Designing a minibinder against a protein arginine phosphatase

The binder covers a patch of loops and helices on a low molecular weight protein arginine phosphatase from a Syntrophomonadaceae bacterium. This surface mixes aromatic and other hydrophobic side chains with polar and charged ones.

Target sequence: MKKLLFVCSGNTCRSPMAKVIFQQLLSDKNNINITADSAGLFTSPGLPASDSAIRVMFDMGLDLSSHSSQVINESLMTEADLVLTMTREQRLYLAGQFPKKEYKIFTLGQFIGQTDRDIEDPYGRSLEMYRKSSQEIKEILIKVMNKLLDDKTAD

Starting binder, 89 residues: QRREAERELERLMHRFEEALVRMYAKDPEFGEVLQRKFQEAGGDFLEMLKAIAELPPEELKEFRAGIERNDPEAAEILDRLLEALKELQ

The two are predicted to dock like this:
Amino acid sequence: MKKLLFVCSGNTCRSPMAKVIFQQLLSDKNNINITADSAGLFTSPGLPASDSAIRVMFDMGLDLSSHSSQVINESLMTEADLVLTMTREQRLYLAGQFPKKEYKIFTLGQFIGQTDRDIEDPYGRSLEMYRKSSQEIKEILIKVMNKLLDDKTAD
Amino acid sequence: QRREAERELERLMHRFEEALVRMYAKDPEFGEVLQRKFQEAGGDFLEMLKAIAELPPEELKEFRAGIERNDPEAAEILDRLLEALKELQ
Repeated sequence: MKKLLFVCSGNTCRSPMAKVIFQQLLSDKNNINITADSAGLFTSPGLPASDSAIRVMFDMGLDLSSHSSQVINESLMTEADLVLTMTREQRLYLAGQFPKKEYKIFTLGQFIGQTDRDIEDPYGRSLEMYRKSSQEIKEILIKVMNKLLDDKTAD
Repeated sequence: QRREAERELERLMHRFEEALVRMYAKDPEFGEVLQRKFQEAGGDFLEMLKAIAELPPEELKEFRAGIERNDPEAAEILDRLLEALKELQ
């Protein structure tokens, strides 16, 4: 069982969207060997996802309405096999907090060989900006999933 | 109204948390100060902000100077955050 952890600053916008999008992509492939979770670097526990994130996910057929924020911690970092941040700055922060776990921390872009590709923060902006961010996340996550599934190819 | 003040606090908190993450990339030593303050607040960002608001004036001035050195706009956001926290009391 491989555990992925998606991380952004607040765990109310980008990383919750990444989690549910990736869960749907796994379901579409009938994959039962990979799970996904999300957390925030600087947040308070128990916050709902933003209204706009919930709305955009709903328009994509995904349910984010029960999301509750959680703060990154040692247990989550230890249990995760792969940690994917939305931006390079978030990766640097997280690697500084957990230096012994740097080997499994990448941005979404870095993991697929696009090292300068960060996901823009949609918070406080239009619903269209949330749609744009979610579509970019989905595009990258398709490649993430394919990379993970290719690593499982035998012979 | 109280609901409006809470929404303003949430907006300012979000802007500030993003700025702090970026500051780590620019100034890792100050970034470690921020991480320590966060952990001392039990890993809860709102509690961290409340603790900053209660700092003695000289310590708050020094903290603000560290923020301003890295990101002057973030220092202005901090000022507004602290004001918003006072209004909710």

All structures and binding outcomes here are computed predictions, not measurements. Each candidate makes one replacement in the best design so far and is compared with it.

1. Problem: Binder E18, in helix 1, hydrogen-bonds to target S9 and forms a salt bridge with R14, while lying against the like-charged D121. How would E18->D change the binder's engagement with the target? Solution: Predicted engagement is about unchanged, and the starting design stays. The shorter aspartate keeps the S9 bond and the salt bridge, adds a hydrogen bond to target Q90, and remains near D121. Either acid seems able to serve here.

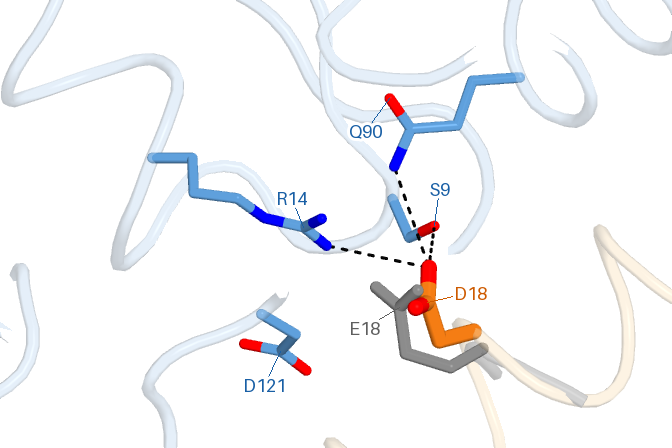
Binder E18->D beside target S9, R14, Q90 and D121, with the old side chain gray, the new one orange and target residues blue. Each close-up shows one of several predicted models, with close polar atoms joined by dashes; the text counts only contacts that most of the models share.

2. Problem: The same glutamate, with its bonds to target S9 and R14, can give way to an uncharged side chain. In which direction does E18->L push binding? Solution: Downward, in the prediction, so E18 stays. Leucine only grazes target S9, R14 and D121. Ending the repulsion from D121 apparently does not repay the lost hydrogen bond and salt bridge.

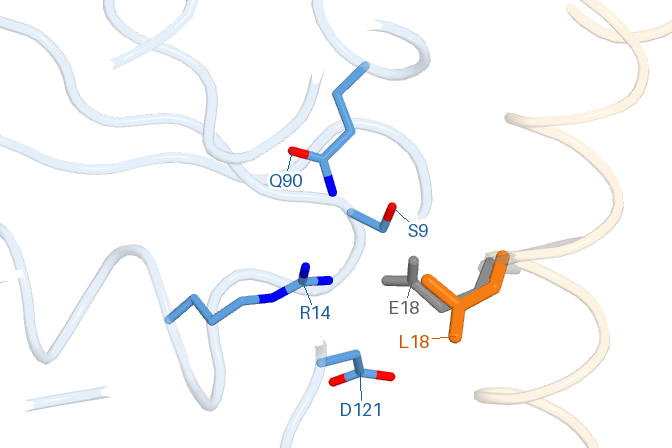
Binder E18->L with target S9, R14, Q90 and D121.

3. Problem: Binder V21, in helix 1, nestles among target L41, F42, E89 and Q90. What would you expect if V21->L were applied and tested against the target? Solution: Expect weaker binding, likely; valine stays. Leucine keeps L41 and F42 and reaches Y93, but leaves E89 and Q90. Binder A25 also loses target E89, suggesting that the extra bulk disturbs how the helix sits.

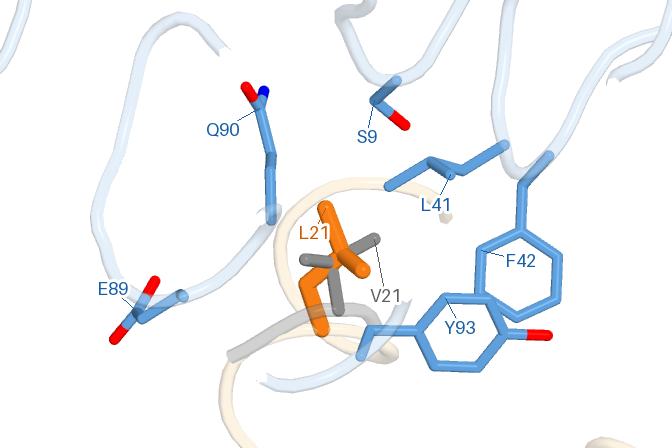
Binder V21->L among target L41, F42, E89, Q90 and Y93.

4. Problem: Binder M48, in helix 3, just brushes target F42. Could M48->Y cost the binder some of its grip? Solution: No, the predicted grip stays about as before, and methionine is retained. Tyrosine finds no lasting contact with the target, so a marginal position probably remains marginal.

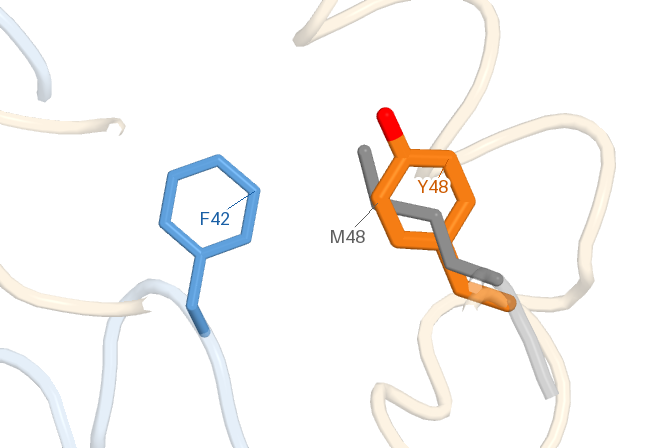
Binder M48->Y near target F42.

5. Problem: Return to binder E18, the partner of target S9 and R14. Does E18->F make this a better binder? Solution: No, it is predicted to be a far worse one, and is set aside. Phenylalanine makes no stable contact with the target. Like leucine, it cannot replace the acid's polar bonds, and its large ring may fit this site even less well.

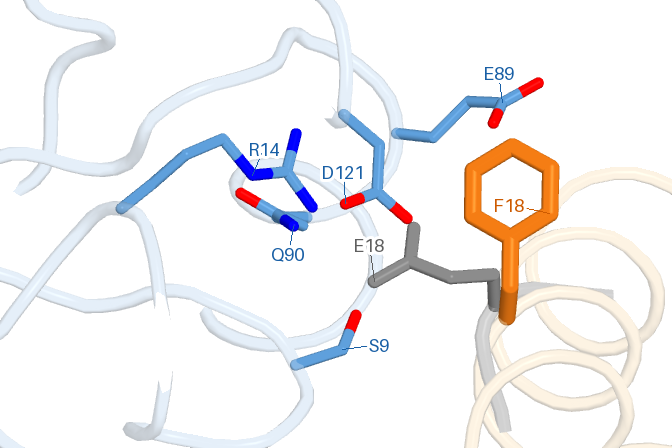
Binder E18->F with target S9, R14, E89, Q90 and D121.

6. Problem: Binder G43, in the loop between helices 2 and 3, lightly touches target T43 and V71. How would G43->A change engagement? Solution: It strengthens predicted engagement, and this candidate becomes the best design so far. Alanine touches the same residues just as lightly. The backbone of binder F45 gains a hydrogen bond to target S44, while binder Q35 loses its bond to Y93 and its contact with Q97. Those shifts also accompanied E18->D, so they do not explain the gain. Alanine may instead stiffen the loop in a useful shape.

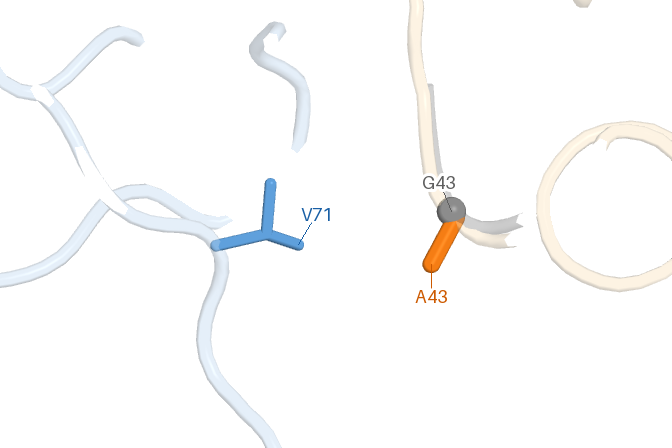
Binder G43->A near target V71.

7. Problem: Binder R7, early in helix 1, forms a salt bridge with target D51. In which direction does R7->E push binding? Solution: Nowhere much; predicted binding stays put, and R7 remains. Glutamate loses the bridge and finds no steady partner. That pairing probably contributes little, as is common for salt bridges exposed to water.

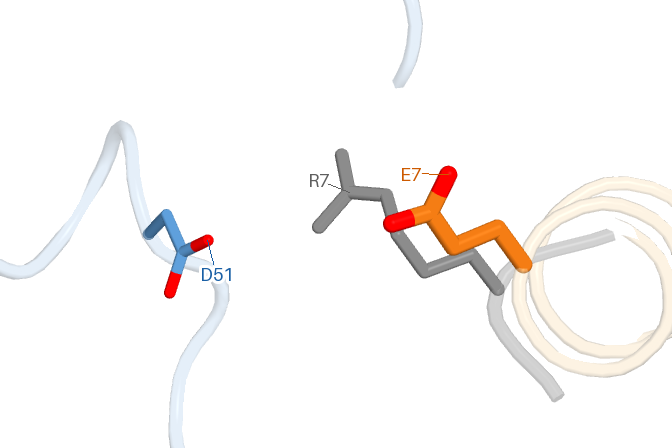
Binder R7->E near target D51.

8. Problem: Binder L46, in helix 3, hydrogen-bonds through its backbone to target S44. What would you expect from L46->R? Solution: Expect roughly unchanged binding; leucine stays. Arginine makes the same backbone bond, which likely explains why such a different side chain is tolerated.

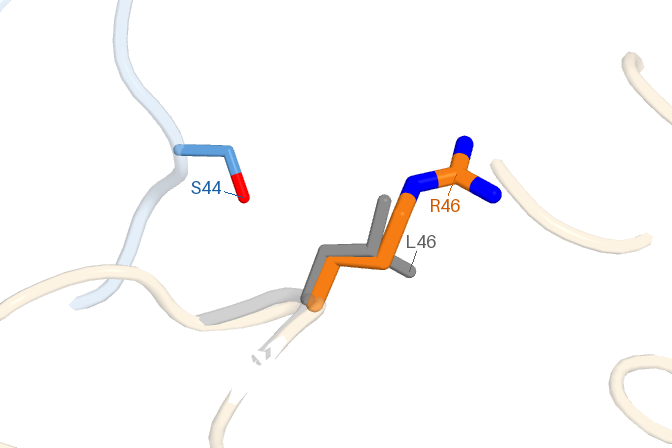
Binder L46->R beside target S44.

9. Problem: Binder Q39, in helix 2, skims target Q97. Could Q39->T cost the binder some grip? Solution: No, the modelled grip is much the same, and the replacement is not carried forward. Threonine has no persistent target contact, though binder Q35 recovers its contacts with the Y93 backbone and Q97. Position 39 seems peripheral.

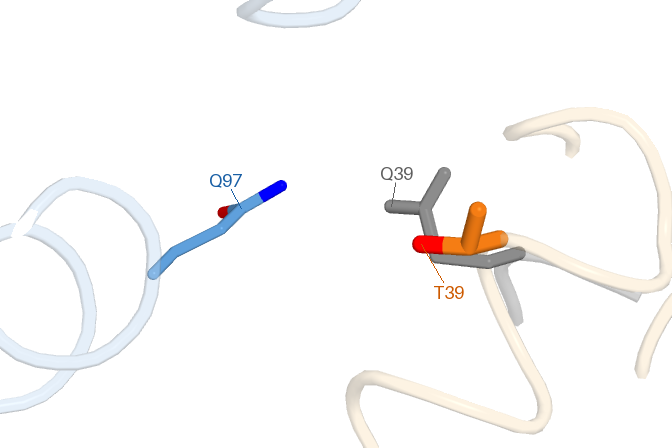
Binder Q39->T near target Q97.

10. Problem: Binder F45, in helix 3, rests on target F42 and T43, and its backbone hydrogen-bonds to the T43 backbone and to S44. Does F45->A make this a better binder? Solution: Yes, by prediction it does, and it joins G43->A in the best design so far. Alanine preserves all those contacts. Binder E17 now meets target T43, binder M48 meets F42, and binder V21 trades F42 for Y93. The ring appears dispensable, and removing it may let the neighbours settle closer.

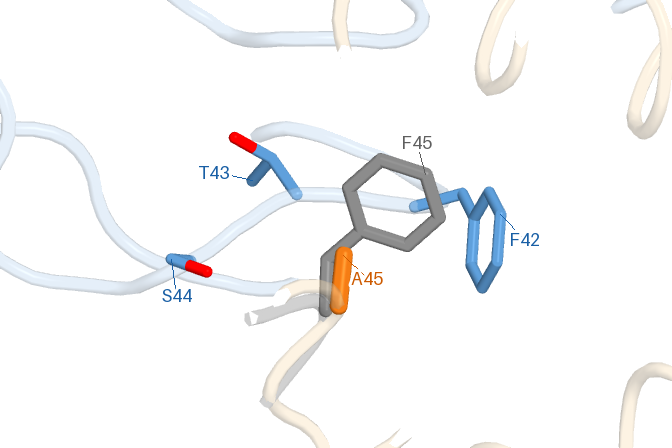
Binder F45->A with target F42, T43 and S44.

11. Problem: Binder F38, in helix 2, now lies against target F42 and V71. How would F38->H change engagement? Solution: It weakens predicted engagement, so phenylalanine stays. Histidine keeps F42 and hydrogen-bonds to Y93 and the L41 backbone, but loses V71. Binder E17, V21 and Y24 also shed contacts. In this design, the new polar bonds may not make up for the lost packing.

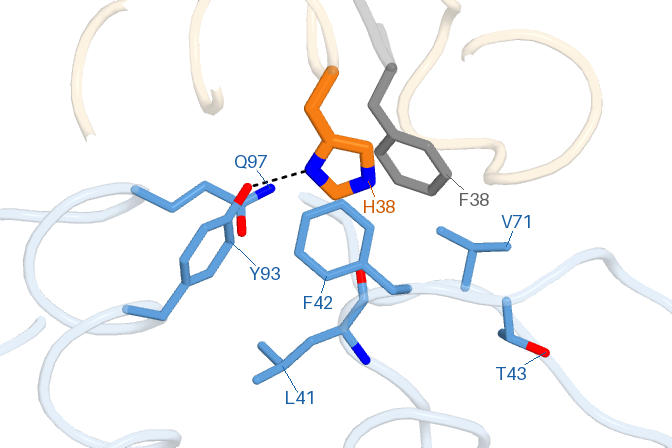
Binder F38->H among target L41, F42, V71 and Y93.

12. Problem: Binder Q35, in helix 2, leans on target Y93 and Q97 and hydrogen-bonds to the Y93 backbone. In which direction does Q35->H push binding? Solution: Neither way, in the prediction, and Q35 is kept. Histidine hydrogen-bonds to both residues, and binder Y24 and E32 gain bonds to Q97. One polar arrangement seems to substitute for another, and extra hydrogen bonds bring no clear advantage.

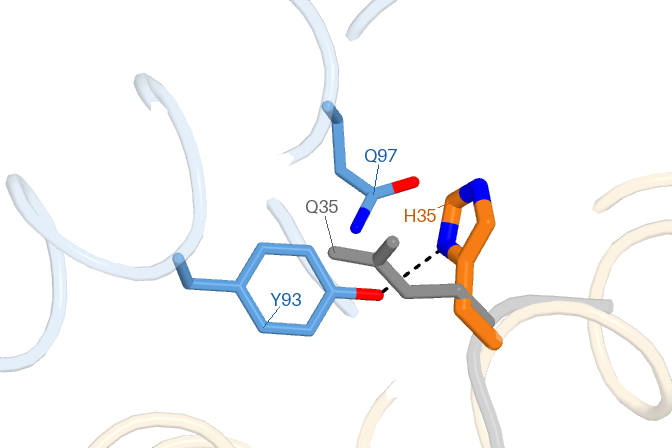
Binder Q35->H beside target Y93 and Q97.

13. Problem: Binder H14, in helix 1, hydrogen-bonds to target D121 and presses against D121 and Y123. What would you expect from H14->W? Solution: Expect much weaker binding; histidine stays. Tryptophan still contacts both residues, but the hydrogen bond is gone. The likely cost is covering a charged aspartate without giving it a partner, perhaps with some crowding.

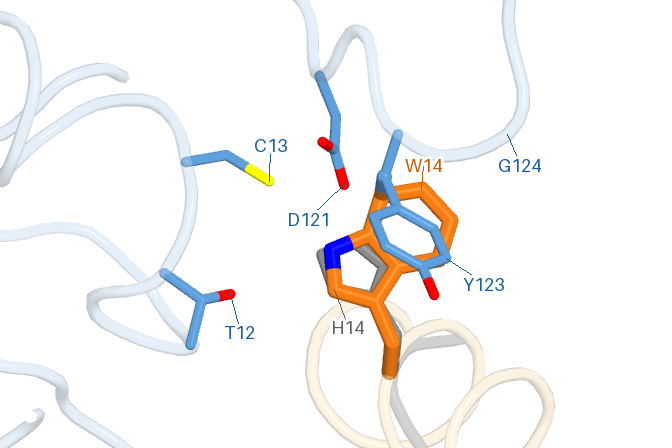
Binder H14->W with target T12, C13, D121, Y123 and G124.

14. Problem: Binder E17, in helix 1, at this stage lies against target F42 and T43. Could E17->G cost the binder some grip? Solution: No, the predicted grip tightens, and this candidate becomes the best design so far. Glycine scarcely reaches target S9 and F42, while binder F16 comes into contact with F42. Glycine usually destabilizes a helix, but removing a charged side chain from beside an aromatic ring may outweigh that here.

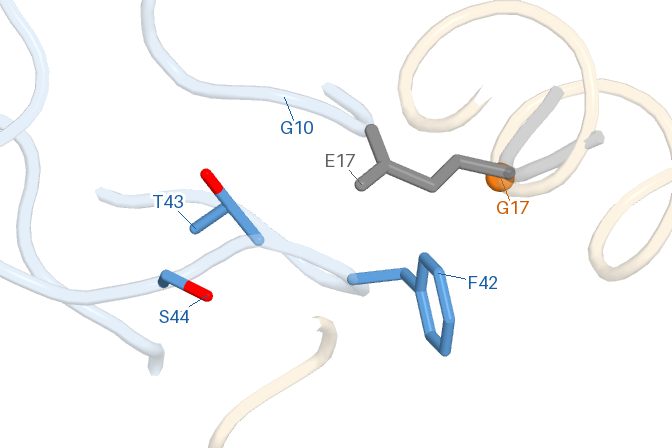
Binder E17->G with target G10, F42, T43 and S44.

15. Problem: With G17 in place, binder F38 still contacts target F42 and V71. Does F38->H make this a better binder? Solution: No, this time it is predicted to be about the same, and F38 remains. Histidine again bonds to Y93 and the L41 backbone and loses V71, but now also packs against Y93. That may offset the loss, so the replacement's cost seems to depend on its surroundings.

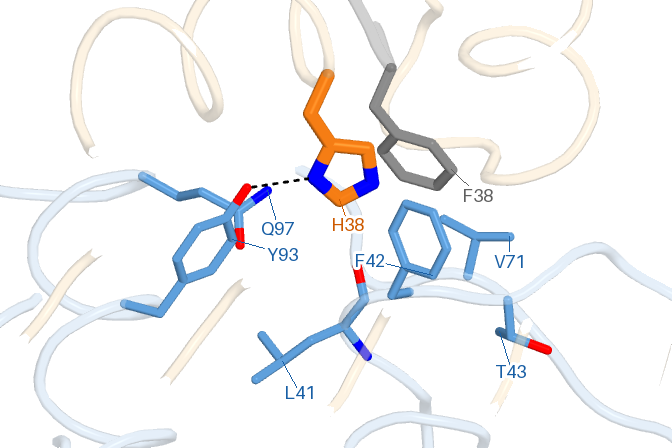
Binder F38->H among target L41, F42, V71 and Y93.

The best design overall comes from candidate 14. It carries E17->G + G43->A + F45->A and is predicted to bind far better than the start, with a confidently modelled interface.

Final binder: QRREAERELERLMHRFGEALVRMYAKDPEFGEVLQRKFQEAGADALEMLKAIAELPPEELKEFRAGIERNDPEAAEILDRLLEALKELQ

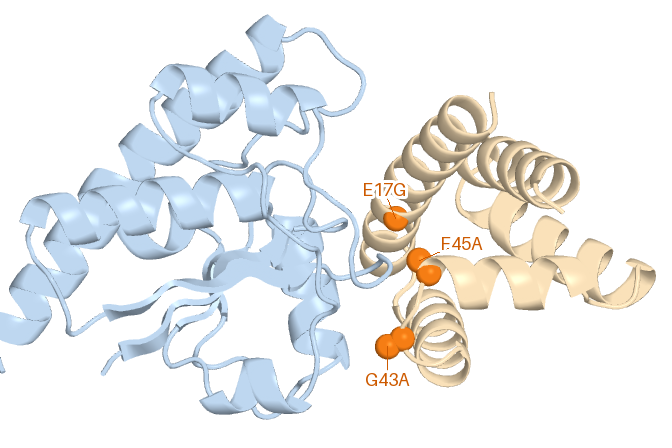
The final complex, with the target pale blue, the binder pale orange and the side chains that differ from the start as orange spheres.

What does this target want? The predictions favor specific polar partners on helix 1: an acid at binder position 18, glutamate or aspartate, for target S9 and R14, and histidine at 14 for D121. They disfavor hydrophobic replacements at 18 and tryptophan at 14.

Around target F42, the predictions favor close packing with little excess bulk. Binder F16, L20, F38, A45 and M48 surround that ring, while V21 and Y24 meet the helix bearing Y93. Glycine is preferred to glutamate at 17, valine to leucine at 21, and alanine to phenylalanine at 45. Phenylalanine is the safer choice at 38, where histidine at best matches it.

Alanine is favored over glycine at binder position 43, just before the stretch where D44 and the backbones of 45 and 46 bond to target T43 and S44. Binder positions 7, 35, 39, 46 and 48 each tolerate the replacement tried, with no predicted gain.